An antibody that binds this site on an HPr family phosphocarrier protein from Marinococcus has to accommodate a chemically mixed surface. Acidic and basic side chains lie among nonpolar ones across helices, strands and loops, and covering the nonpolar groups risks cutting the charged ones off from water.

Target: MREVIVNIDSKQTISELSNLLQPFKAEVYLRKASEGNVQEINLKSFLGLVSTRLENGERVYLLAEGEDKEKALDAVEEYLS

Starting antibody Fv: VH: EVQLVQSGAEVKKPGASVKVSCKASGYYFIFFNMYWVRQAPGQGLEWIGEIKAANGETNFNEKFKSRATLTVDTSTSTAYLELSSLRSEDTAVYYCARGKQMSYWGQGTLVTVSS VL: DIQMTQSPSSLSASVGDRVTITCKASQNVNKVLAWFQQKPGKAPKGLIRSASLLSSGVPSRFSGSGSGTDFTLTISSLQPEDFATYYCQQSNSTPWTFGQGTKVEIK

Backbone model:
């Protein structure tokens, strides 16, 4: 699990994460607090992504499963930081 | 494991150029920016510029923009810094670093400029 | 350009001491601030990212805090291997800029 403080510019979109992740076999999930609950989003899922809002300064957690999970986590962390 | 291995030390005369290489391994090269930083003897750190490995797009510290060239070769996962019109003030250790938070650094390349 | 000013420029401390280093930005850098450790003859090593997040493999005695313009690196119980120079760095606005460094020496 990797902890990230969101820092994305106005030209970055969360939906671009699905495209960034296509070369990886790993499944990557983002967890954040939402209204007293934990929301988990599959970053390869377009439906999950379009319903998700990330704001700069927000603390989120990244998880991954699969053989290339560490490389996939590296790429997502770079994108969101 | 992420590794950045830089080319060896160089001695140059004023007015010459130097090209420092930084070979990356252990990650997907095109997903990260490469950053270049230098440190003059006994002094702090100075950002030179960055290059996006995916497309070669660069952004420079204005101080170096007229003399610095950043390139990548994606087939060898290698980034290059070229600095032209060298002066004695350019004597420094030159580092490459991966990513916006500069979490991984090369070992440094000493460039000495003397007449 | 955003100037990063560290305080103090140097300090002497003993093993076991609590050490606090501050970094002030001339403009708001949000939380986009990192801390680095550098030993003589070595490349810098990342300690803290995003103002407060420990880099991989960094001991929990290191902590960072702050947002905006005022930031702090704390070493809760100084160890022999912690004698080094420490730099803050902002990457909120180009050019990326570093503090002038804080040298932590053995007393």
């Amino acid at each position: 699990m990797r902890e990230v403080i969101v820092n994305i510019d106005s030209k970055q979109t969360i939906s671009e994460l699905s495209n960034l992740l296509q070369p990886f076999k790993a499944e990557v999930y983002l967890r954040k607090a939402s209204e007293g609950n934990v929301q988990e989003i599959n970053l390869k899922s377009f439906l999950g992504l379009v319903s998700t809002r990330l704001e700069n300064g927000e603390r989120v957690y990244l998880l991954a499963e699969g053989e290339d999970k560490e490389k996939a986590l590296d790429a997502v962390e770079e994108y969101l930081s | 494991e992420v590794q950045l291995v830089q080319s060896g030390a160089e001695v140059k005369k004023p007015g010459a150029s130097v090209k420092v290489s930084c070979k990356a391994s252990g990650y997907y090269f095109i997903f990260f920016n490469m950053y270049w930083v230098r440190q003059a003897p006994g002094q702090g750190l100075e950002w030179i510029g960055e290059i996006k490995a995916a497309n070669g797009e660069t952004n420079f510290n204005e101080k170096f923009k007229s003399r610095a060239t950043l390139t990548v070769d994606t087939s060898t996962s290698t980034a290059y810094l070229e600095l032209s019109s060298l002066r004695s003030e350019d004597t420094a250790v030159y580092y490459c670093a991966r990513g916006k938070q500069m979490s991984y650094w090369g070992q440094g390349t000493l460039v000495t400029v003397s007449s | 350009d955003i100037q990063m000013t560290q305080s103090p420029s140097s300090l002497s401390a003993s093993v076991g001491d609590r050490v606090t280093i501050t970094c002030k930005a001339s403009q708001n850098v949000n939380k986009v601030l990192a801390w680095f450790q550098q030993k003589p003859g070595k490349a810098p090593k990342g300690l803290i990212r995003s103002a407060s997040l420990l880099s991989s493999g960094v001991p929990s005695r290191f902590s960072g805090s702050g947002s905006g313009t005022d930031f702090t690196l704390t070493i809760s119980s100084l160890q022999p291997e912690d004698f080094a120079t420490y730099y803050c760095q902002q990457s909120n606005s180009t050019p990326w800029t570093f503090g002038q460094g804080t040298k932590v020496e053995i007393k």

All structures and changes in binding described here are computational predictions, with no measurement to confirm them. Binder residues are marked HC (heavy chain) or LC (light chain), and unmarked residues belong to the target. Numbering is sequential along each chain. Each design is made from, and compared with, the working design, which is the best one up to that point.

## Design 1: HC 26 and 32

Changing HC Gly26 to Ala and HC Phe32 to Val, both in CDR-H1, is expected to reduce affinity sharply. The glycine only grazes Lys71, whereas the phenylalanine rests against Asp74 and Glu78 on a target helix. The variant cannot be placed reliably on the target. Valine may be too short to replace the ring, but the alanine could also contribute.

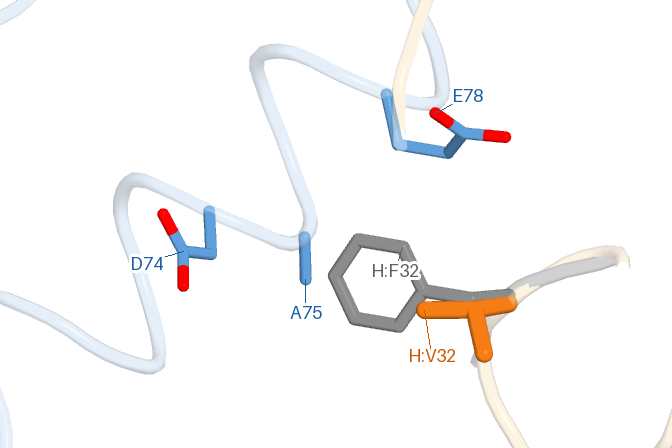
HC Phe32 to Val, overlaid on the earlier pose near Asp74, Ala75 and Glu78, with the old side chain gray, the new one orange and target residues blue. Here and below, any dashes link polar atoms that lie close in one sampled model; the text counts only contacts that most of the models share.

## Design 2: HC 101

HC Gln101 to His, in CDR-H3, is expected to leave affinity about the same. The glutamine makes only glancing contact with Glu77 and Ser81, while the histidine lies against Ser81 and hydrogen bonds to it. The closer contact brings no clear benefit, and the substitution is not kept.

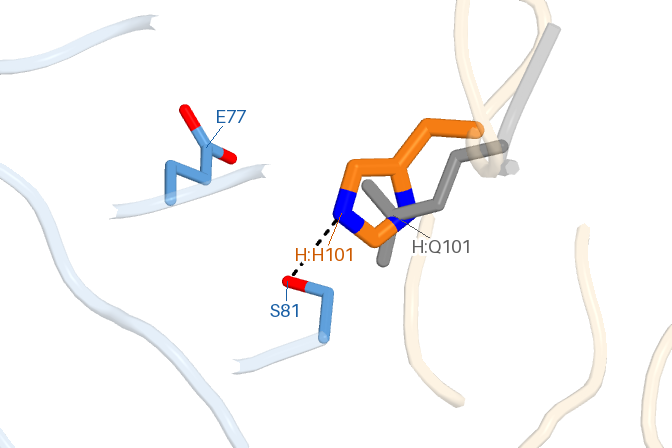
HC Gln101 to His beside Glu77 and Ser81.

## Design 3: HC 28 and 98

Together, HC Tyr28 to His and HC Arg98 to Asn are expected to reduce affinity greatly. The tyrosine, in CDR-H1, sits against Phe24 and Lys71, and the arginine, in CDR-H3, forms a salt bridge with Asp74. No dependable binding geometry emerges for the variant. Histidine offers a smaller, more polar ring and asparagine has no charge, so either could be responsible.

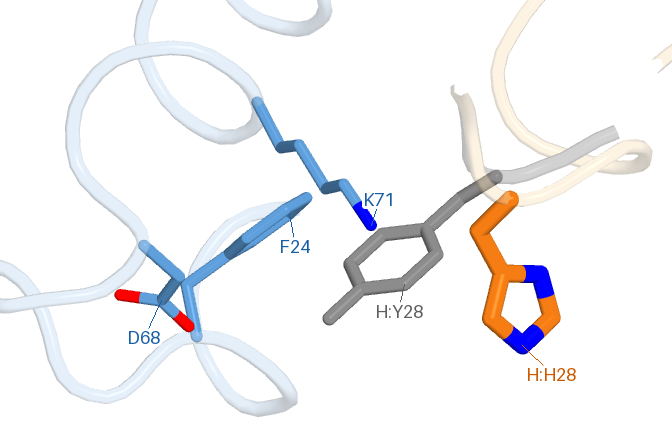
HC Tyr28 to His, overlaid on the earlier pose near Phe24, Asp68 and Lys71.

## Design 4: LC 32

LC Val32 to Leu, in CDR-L1, is expected to reduce affinity. The valine touches Asn7 in a target loop, but with leucine the arrangement of the complex becomes uncertain. The contacts do not reveal why this modest lengthening is unfavorable here.

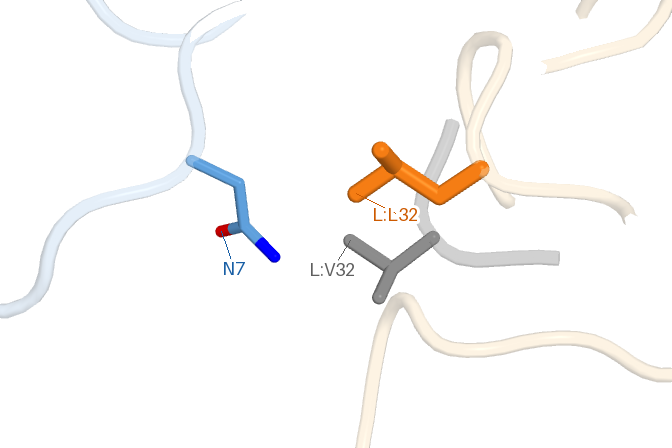
LC Val32 to Leu beside Asn7.

## Design 5: HC 28 and LC 53

A large reduction in affinity is expected from HC Tyr28 to Val with LC Leu53 to Glu. The tyrosine covers Phe24 and Lys71, and the leucine, in CDR-L2, lies along the strand residues Glu3, Val4 and Ile5. The variant has no well-defined placement. Plausible causes are the missing ring and a new negative charge near Glu3.

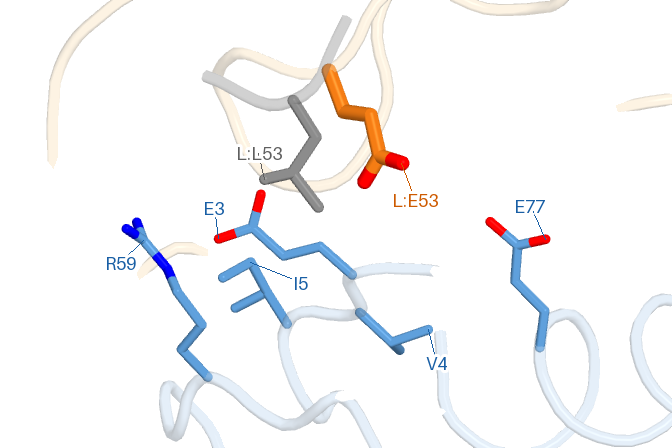
LC Leu53 to Glu with Glu3, Val4, Ile5, Arg59 and Glu77.

## Design 6: LC 32

With LC Val32 to Asn, little change in affinity is expected. Asparagine only brushes Asn7, where valine makes firmer contact, which suggests that this packing contributes little in the starting design. Valine stays.

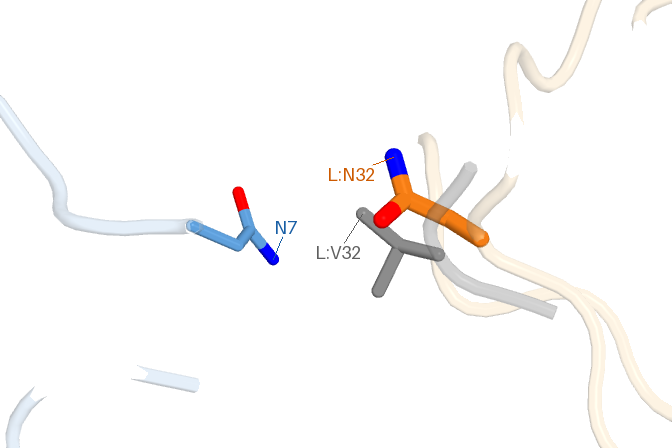
LC Val32 to Asn beside Asn7.

## Design 7: LC 32

LC Val32 to Thr is expected to have essentially no effect on affinity. Threonine shares the branched shape of valine and keeps the contact with Asn7. Its hydroxyl offers no evident advantage, and the working design is unchanged.

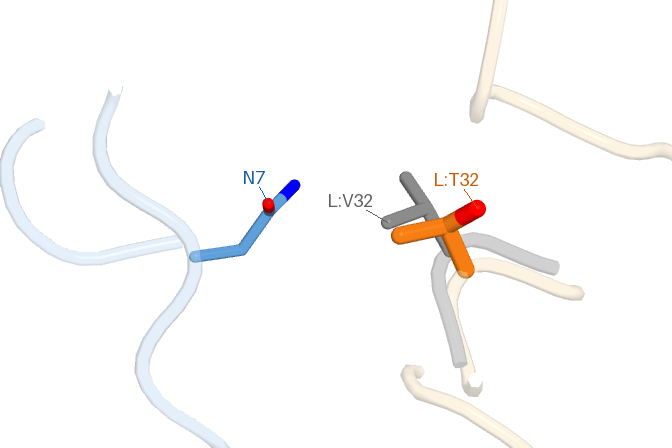
LC Val32 to Thr beside Asn7.

## Design 8: LC 31

LC Lys31 to Phe, in CDR-L1, is expected to enhance affinity. The lysine contacts Ile5, while the phenylalanine spans Ile5, Asn7 and Gly57, although LC Val32 loses its packing against Asn7. A broad, uncharged ring probably covers this patch better than a flexible, charged chain. This variant becomes the working design.

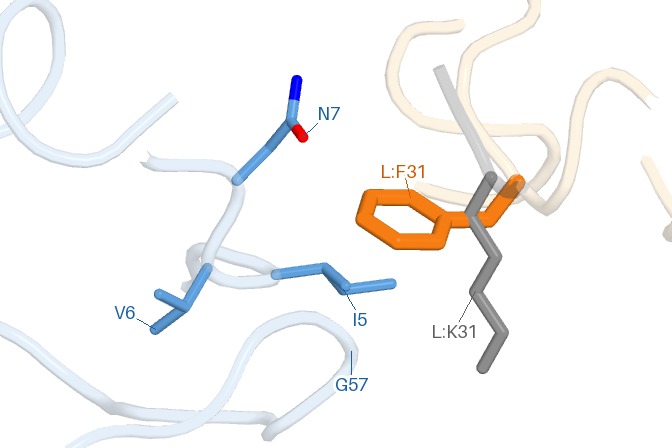
LC Lys31 to Phe with Ile5, Val6, Asn7 and Gly57.

## Design 9: HC 28 and 100

HC Tyr28 to Leu combined with HC Lys100 to Thr is expected to reduce affinity markedly. In the working design, the tyrosine rests on Phe24. The lysine, in CDR-H3, lies against Glu78, hydrogen bonds to it through its own backbone, and also bonds to the backbones of Glu78 and Ser81. The variant's position on the target is unresolved. Threonine probably lacks the reach to sustain this network, though the loss of the aromatic ring may matter too.

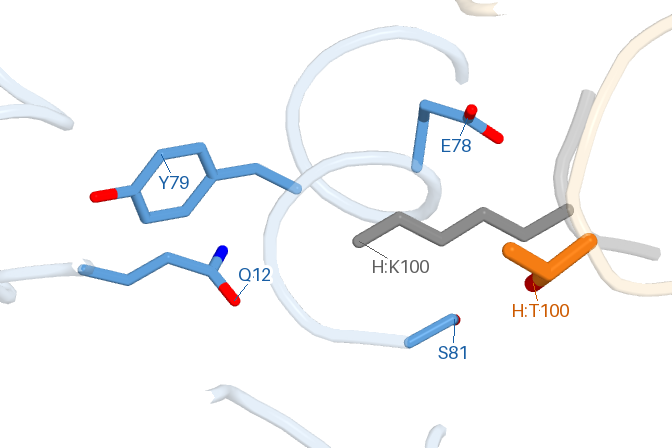
HC Lys100 to Thr, overlaid on the earlier pose near Gln12, Glu78, Tyr79 and Ser81.

## Design 10: LC 31 and 52

Changing LC Phe31 to Ile and LC Ser52 to Gly is expected to reduce affinity. Isoleucine keeps the contact with Ile5 but not those with Asn7 and Gly57. In CDR-L2, glycine gives up the serine's faint contacts with Ile5 and Arg59. The result is consistent with the ring's breadth being useful, although the glycine may share responsibility.

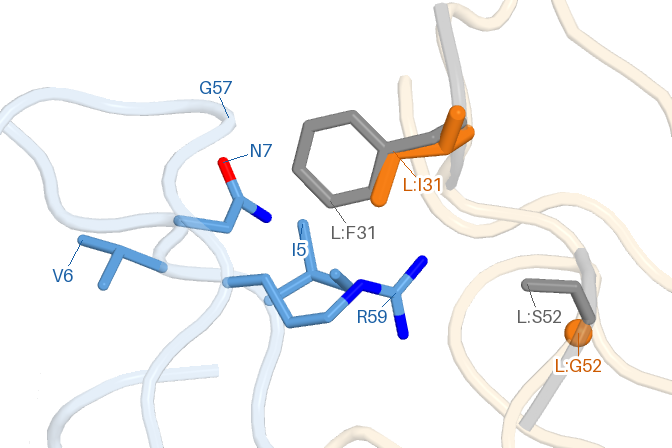
LC Phe31 to Ile and LC Ser52 to Gly with Ile5, Asn7, Gly57 and Arg59.

## Design 11: HC 28 and LC 50

Affinity is expected to fall steeply with HC Tyr28 to Trp and LC Ser50 to Val. The tyrosine contacts Phe24, and the serine, in CDR-L2, fits against Ile5. Modelling yields no trustworthy arrangement for the variant. Both replacements add bulk at existing contacts, so crowding at either is possible.

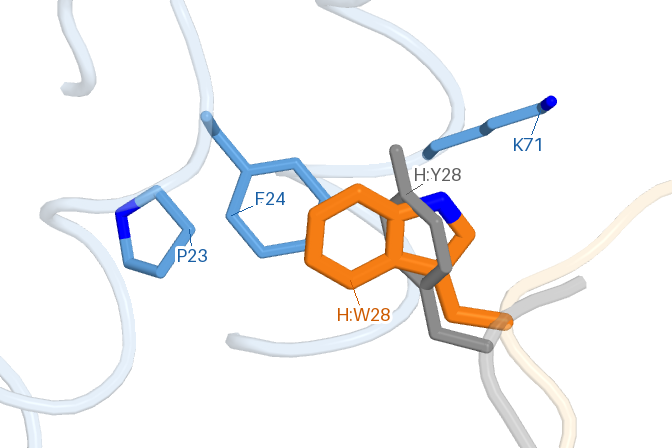
HC Tyr28 to Trp with Pro23, Phe24 and Lys71.

## Design 12: HC 101 and LC 32

HC Gln101 to His together with LC Val32 to Leu is expected to enhance affinity. Where the glutamine skims Ser81, the histidine settles against Glu77 and Ser81 and hydrogen bonds to the serine. The leucine restores packing against Asn7, and HC Asn33 gains a backbone hydrogen bond to Glu78.

Neither substitution helps alone in the starting design, so the benefit may depend on their pairing or on LC Phe31, which is now present. Both are carried forward.

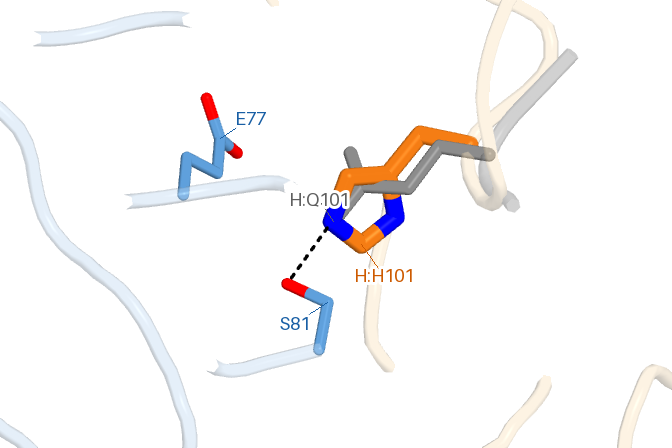
HC Gln101 to His beside Glu77 and Ser81.

## Design 13: HC 30 and LC 94

HC Ile30 to Thr in CDR-H1, with LC Thr94 to Ile in CDR-L3, is expected to enhance affinity. Neither position touches the target consistently, before or after. Elsewhere, HC Tyr28 gains contact with Pro23 and HC Phe31 loses contact with Ala75. An indirect adjustment of the loops is possible, but the contacts do not establish a cause. Both substitutions enter the working design.

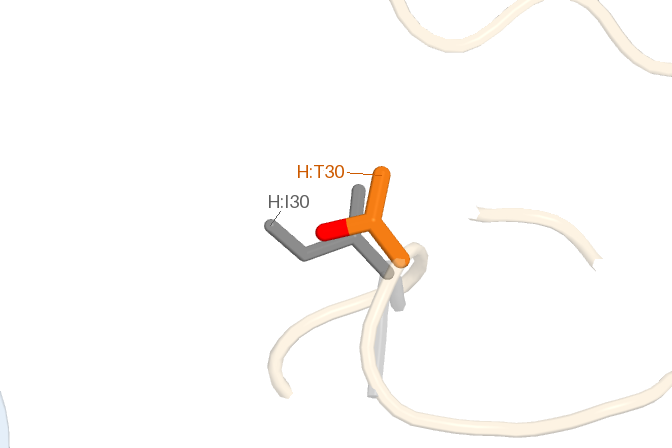
HC Ile30 to Thr, with no target residue close enough to be drawn.

## Design 14: HC 31 and LC 53

HC Phe31 to Tyr with LC Leu53 to Asp is expected to reduce affinity substantially. The phenylalanine, in CDR-H1, covers Leu20, Pro23 and Phe24. Tyrosine trades Pro23 for Ala75 and adds a hydrogen bond to the Leu20 backbone. The aspartate forms a salt bridge with Arg59, but abandons the leucine's packing along Glu3, Val4 and Ile5 and brings a like charge near Glu3.

HC Asn33 also loses its bond to Glu78, and HC His101 loses its packing and hydrogen bonding with Glu77. The new polar interactions apparently fail to offset the losses and the repulsion.

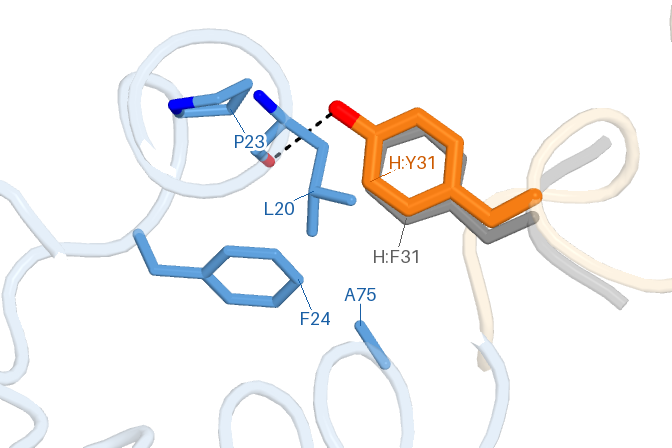
HC Phe31 to Tyr with Leu20, Pro23, Phe24 and Ala75.

## Design 15: HC 26 and LC 32

The pairing of HC Gly26 to Arg and LC Leu32 to Asp is expected to reduce affinity. Position HC 26 goes from grazing Lys71 to bonding with it through the backbone, while aspartate retains only a trace of the leucine's contact with Asn7. Placing arginine near a lysine, or charge in place of the leucine, could outweigh the new bond.

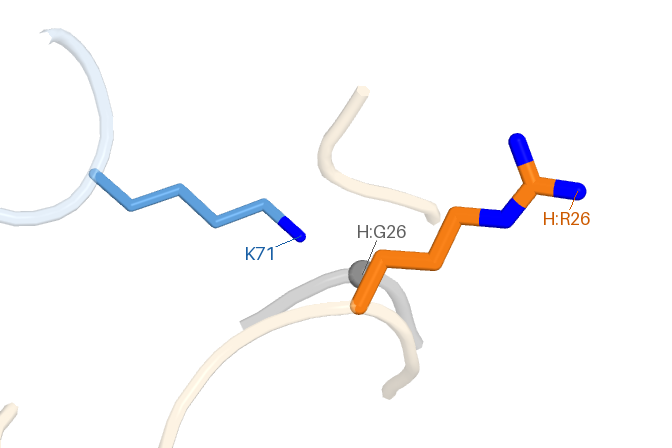
HC Gly26 to Arg beside Lys71.

## Design 16: HC 99 and LC 50

HC Gly99 to Leu and LC Ser50 to Thr are jointly expected to reduce affinity severely. The glycine, in CDR-H3, lightly touches Glu78, and the serine meets Ile5. The variant does not settle into a credible complex. Leucine could disturb the loop between HC Arg98 and HC Lys100, while threonine, like the earlier valine, adds a branch where space may be limited.

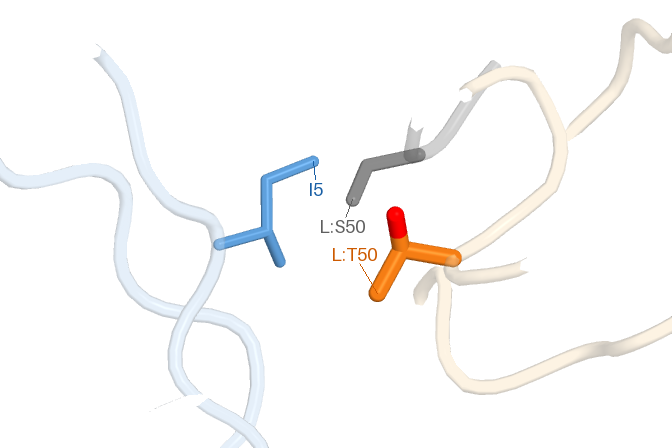
LC Ser50 to Thr beside Ile5.

## Design 17: HC 32 and 98

HC Phe32 to Glu with HC Arg98 to Lys is expected to reduce affinity greatly. The phenylalanine lies across Asp74, Ala75 and Glu78. Glutamate still touches Glu78 but puts a negative charge near both acids. Lysine keeps the arginine's positive charge yet scarcely reaches Asp74, and the salt bridge disappears.

The contacts of HC Tyr28 with Pro23 and HC Asn33 with Glu78 are also lost, as is the packing of HC Lys100 against Ser81. Repulsion and the broken bridge are both likely contributors.

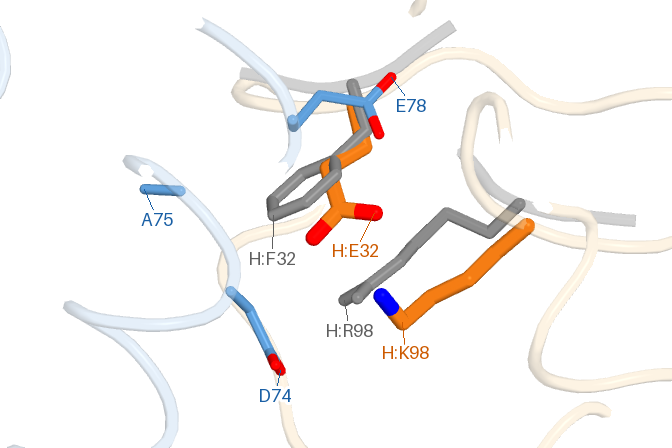
HC Phe32 to Glu and HC Arg98 to Lys with Asp74, Ala75 and Glu78.

## Design 18: HC 31 and LC 49

A large drop in affinity is expected from HC Phe31 to Lys with LC Arg49 to Ile. Lysine touches Leu20 and bonds to its backbone but leaves Pro23 and Phe24, which the ring covers. The arginine, a framework residue, hydrogen bonds to the Glu3 backbone and both packs and forms a salt bridge with Glu77, whereas isoleucine only grazes Glu77.

The hydrogen bonds from HC Asn33 to Glu78 and HC His101 to Glu77 also disappear. The variant seems to suffer from poorer nonpolar coverage and charge pairing at once.

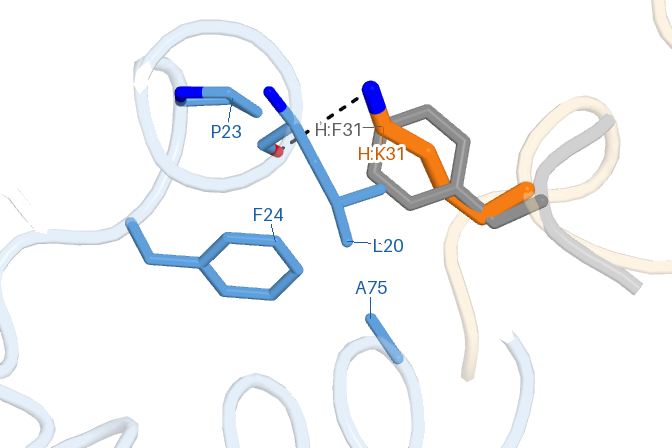
HC Phe31 to Lys with Leu20, Pro23, Phe24 and Ala75.

## The resulting design

Design 13 is the best overall. It carries HC Ile30 to Thr, HC Gln101 to His, LC Lys31 to Phe, LC Val32 to Leu and LC Thr94 to Ile. Its interface is modelled with confidence, and its predicted affinity is far higher than that of the starting antibody.

Final sequence: VH: EVQLVQSGAEVKKPGASVKVSCKASGYYFTFFNMYWVRQAPGQGLEWIGEIKAANGETNFNEKFKSRATLTVDTSTSTAYLELSSLRSEDTAVYYCARGKHMSYWGQGTLVTVSS VL: DIQMTQSPSSLSASVGDRVTITCKASQNVNFLLAWFQQKPGKAPKGLIRSASLLSSGVPSRFSGSGSGTDFTLTISSLQPEDFATYYCQQSNSIPWTFGQGTKVEIK

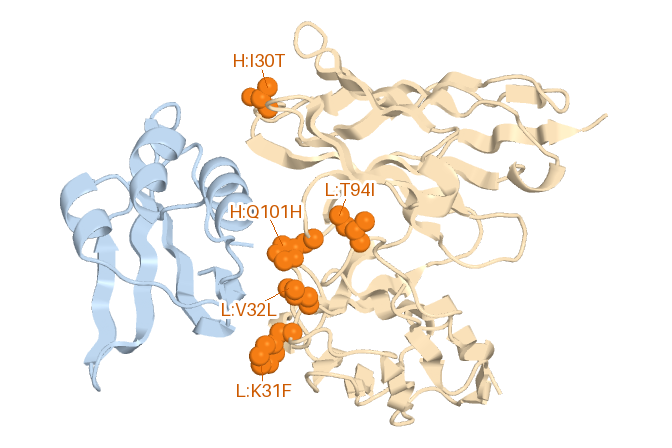
The whole final complex, with the target pale blue, the binder pale orange and side chains that differ from the start shown as orange spheres.

## What the target asks of a binder

The predictions favor aromatic coverage by CDR-H1, with HC Tyr28 and HC Phe31 over the Leu20, Pro23 and Phe24 patch, and HC Phe32 across Asp74, Ala75 and Glu78. At the acidic helix and the adjoining Ser81, they favor long basic side chains: HC Arg98 for Asp74, LC Arg49 for Glu77, and HC Lys100 for Glu78 and Ser81. HC His101 and the backbone of HC Asn33 add hydrogen bonds there. Along the strand from Glu3 to Ile5, the preference is for nonpolar LC Leu53 and small LC Ser50.

Near Ile5 and Asn7, phenylalanine at LC 31 is the only single substitution predicted to help, although it is not among the main contacts of the final model. Leucine at LC 32 is favored only in combination with other changes.

The predictions disfavor acidic residues facing Glu3, Asp74 or Glu78, shortening the basic side chains, adding bulk at HC 99 or LC 50, and trading broad packing for an isolated polar bond. Most of these cautions come from paired substitutions, so the contribution of each position remains an inference.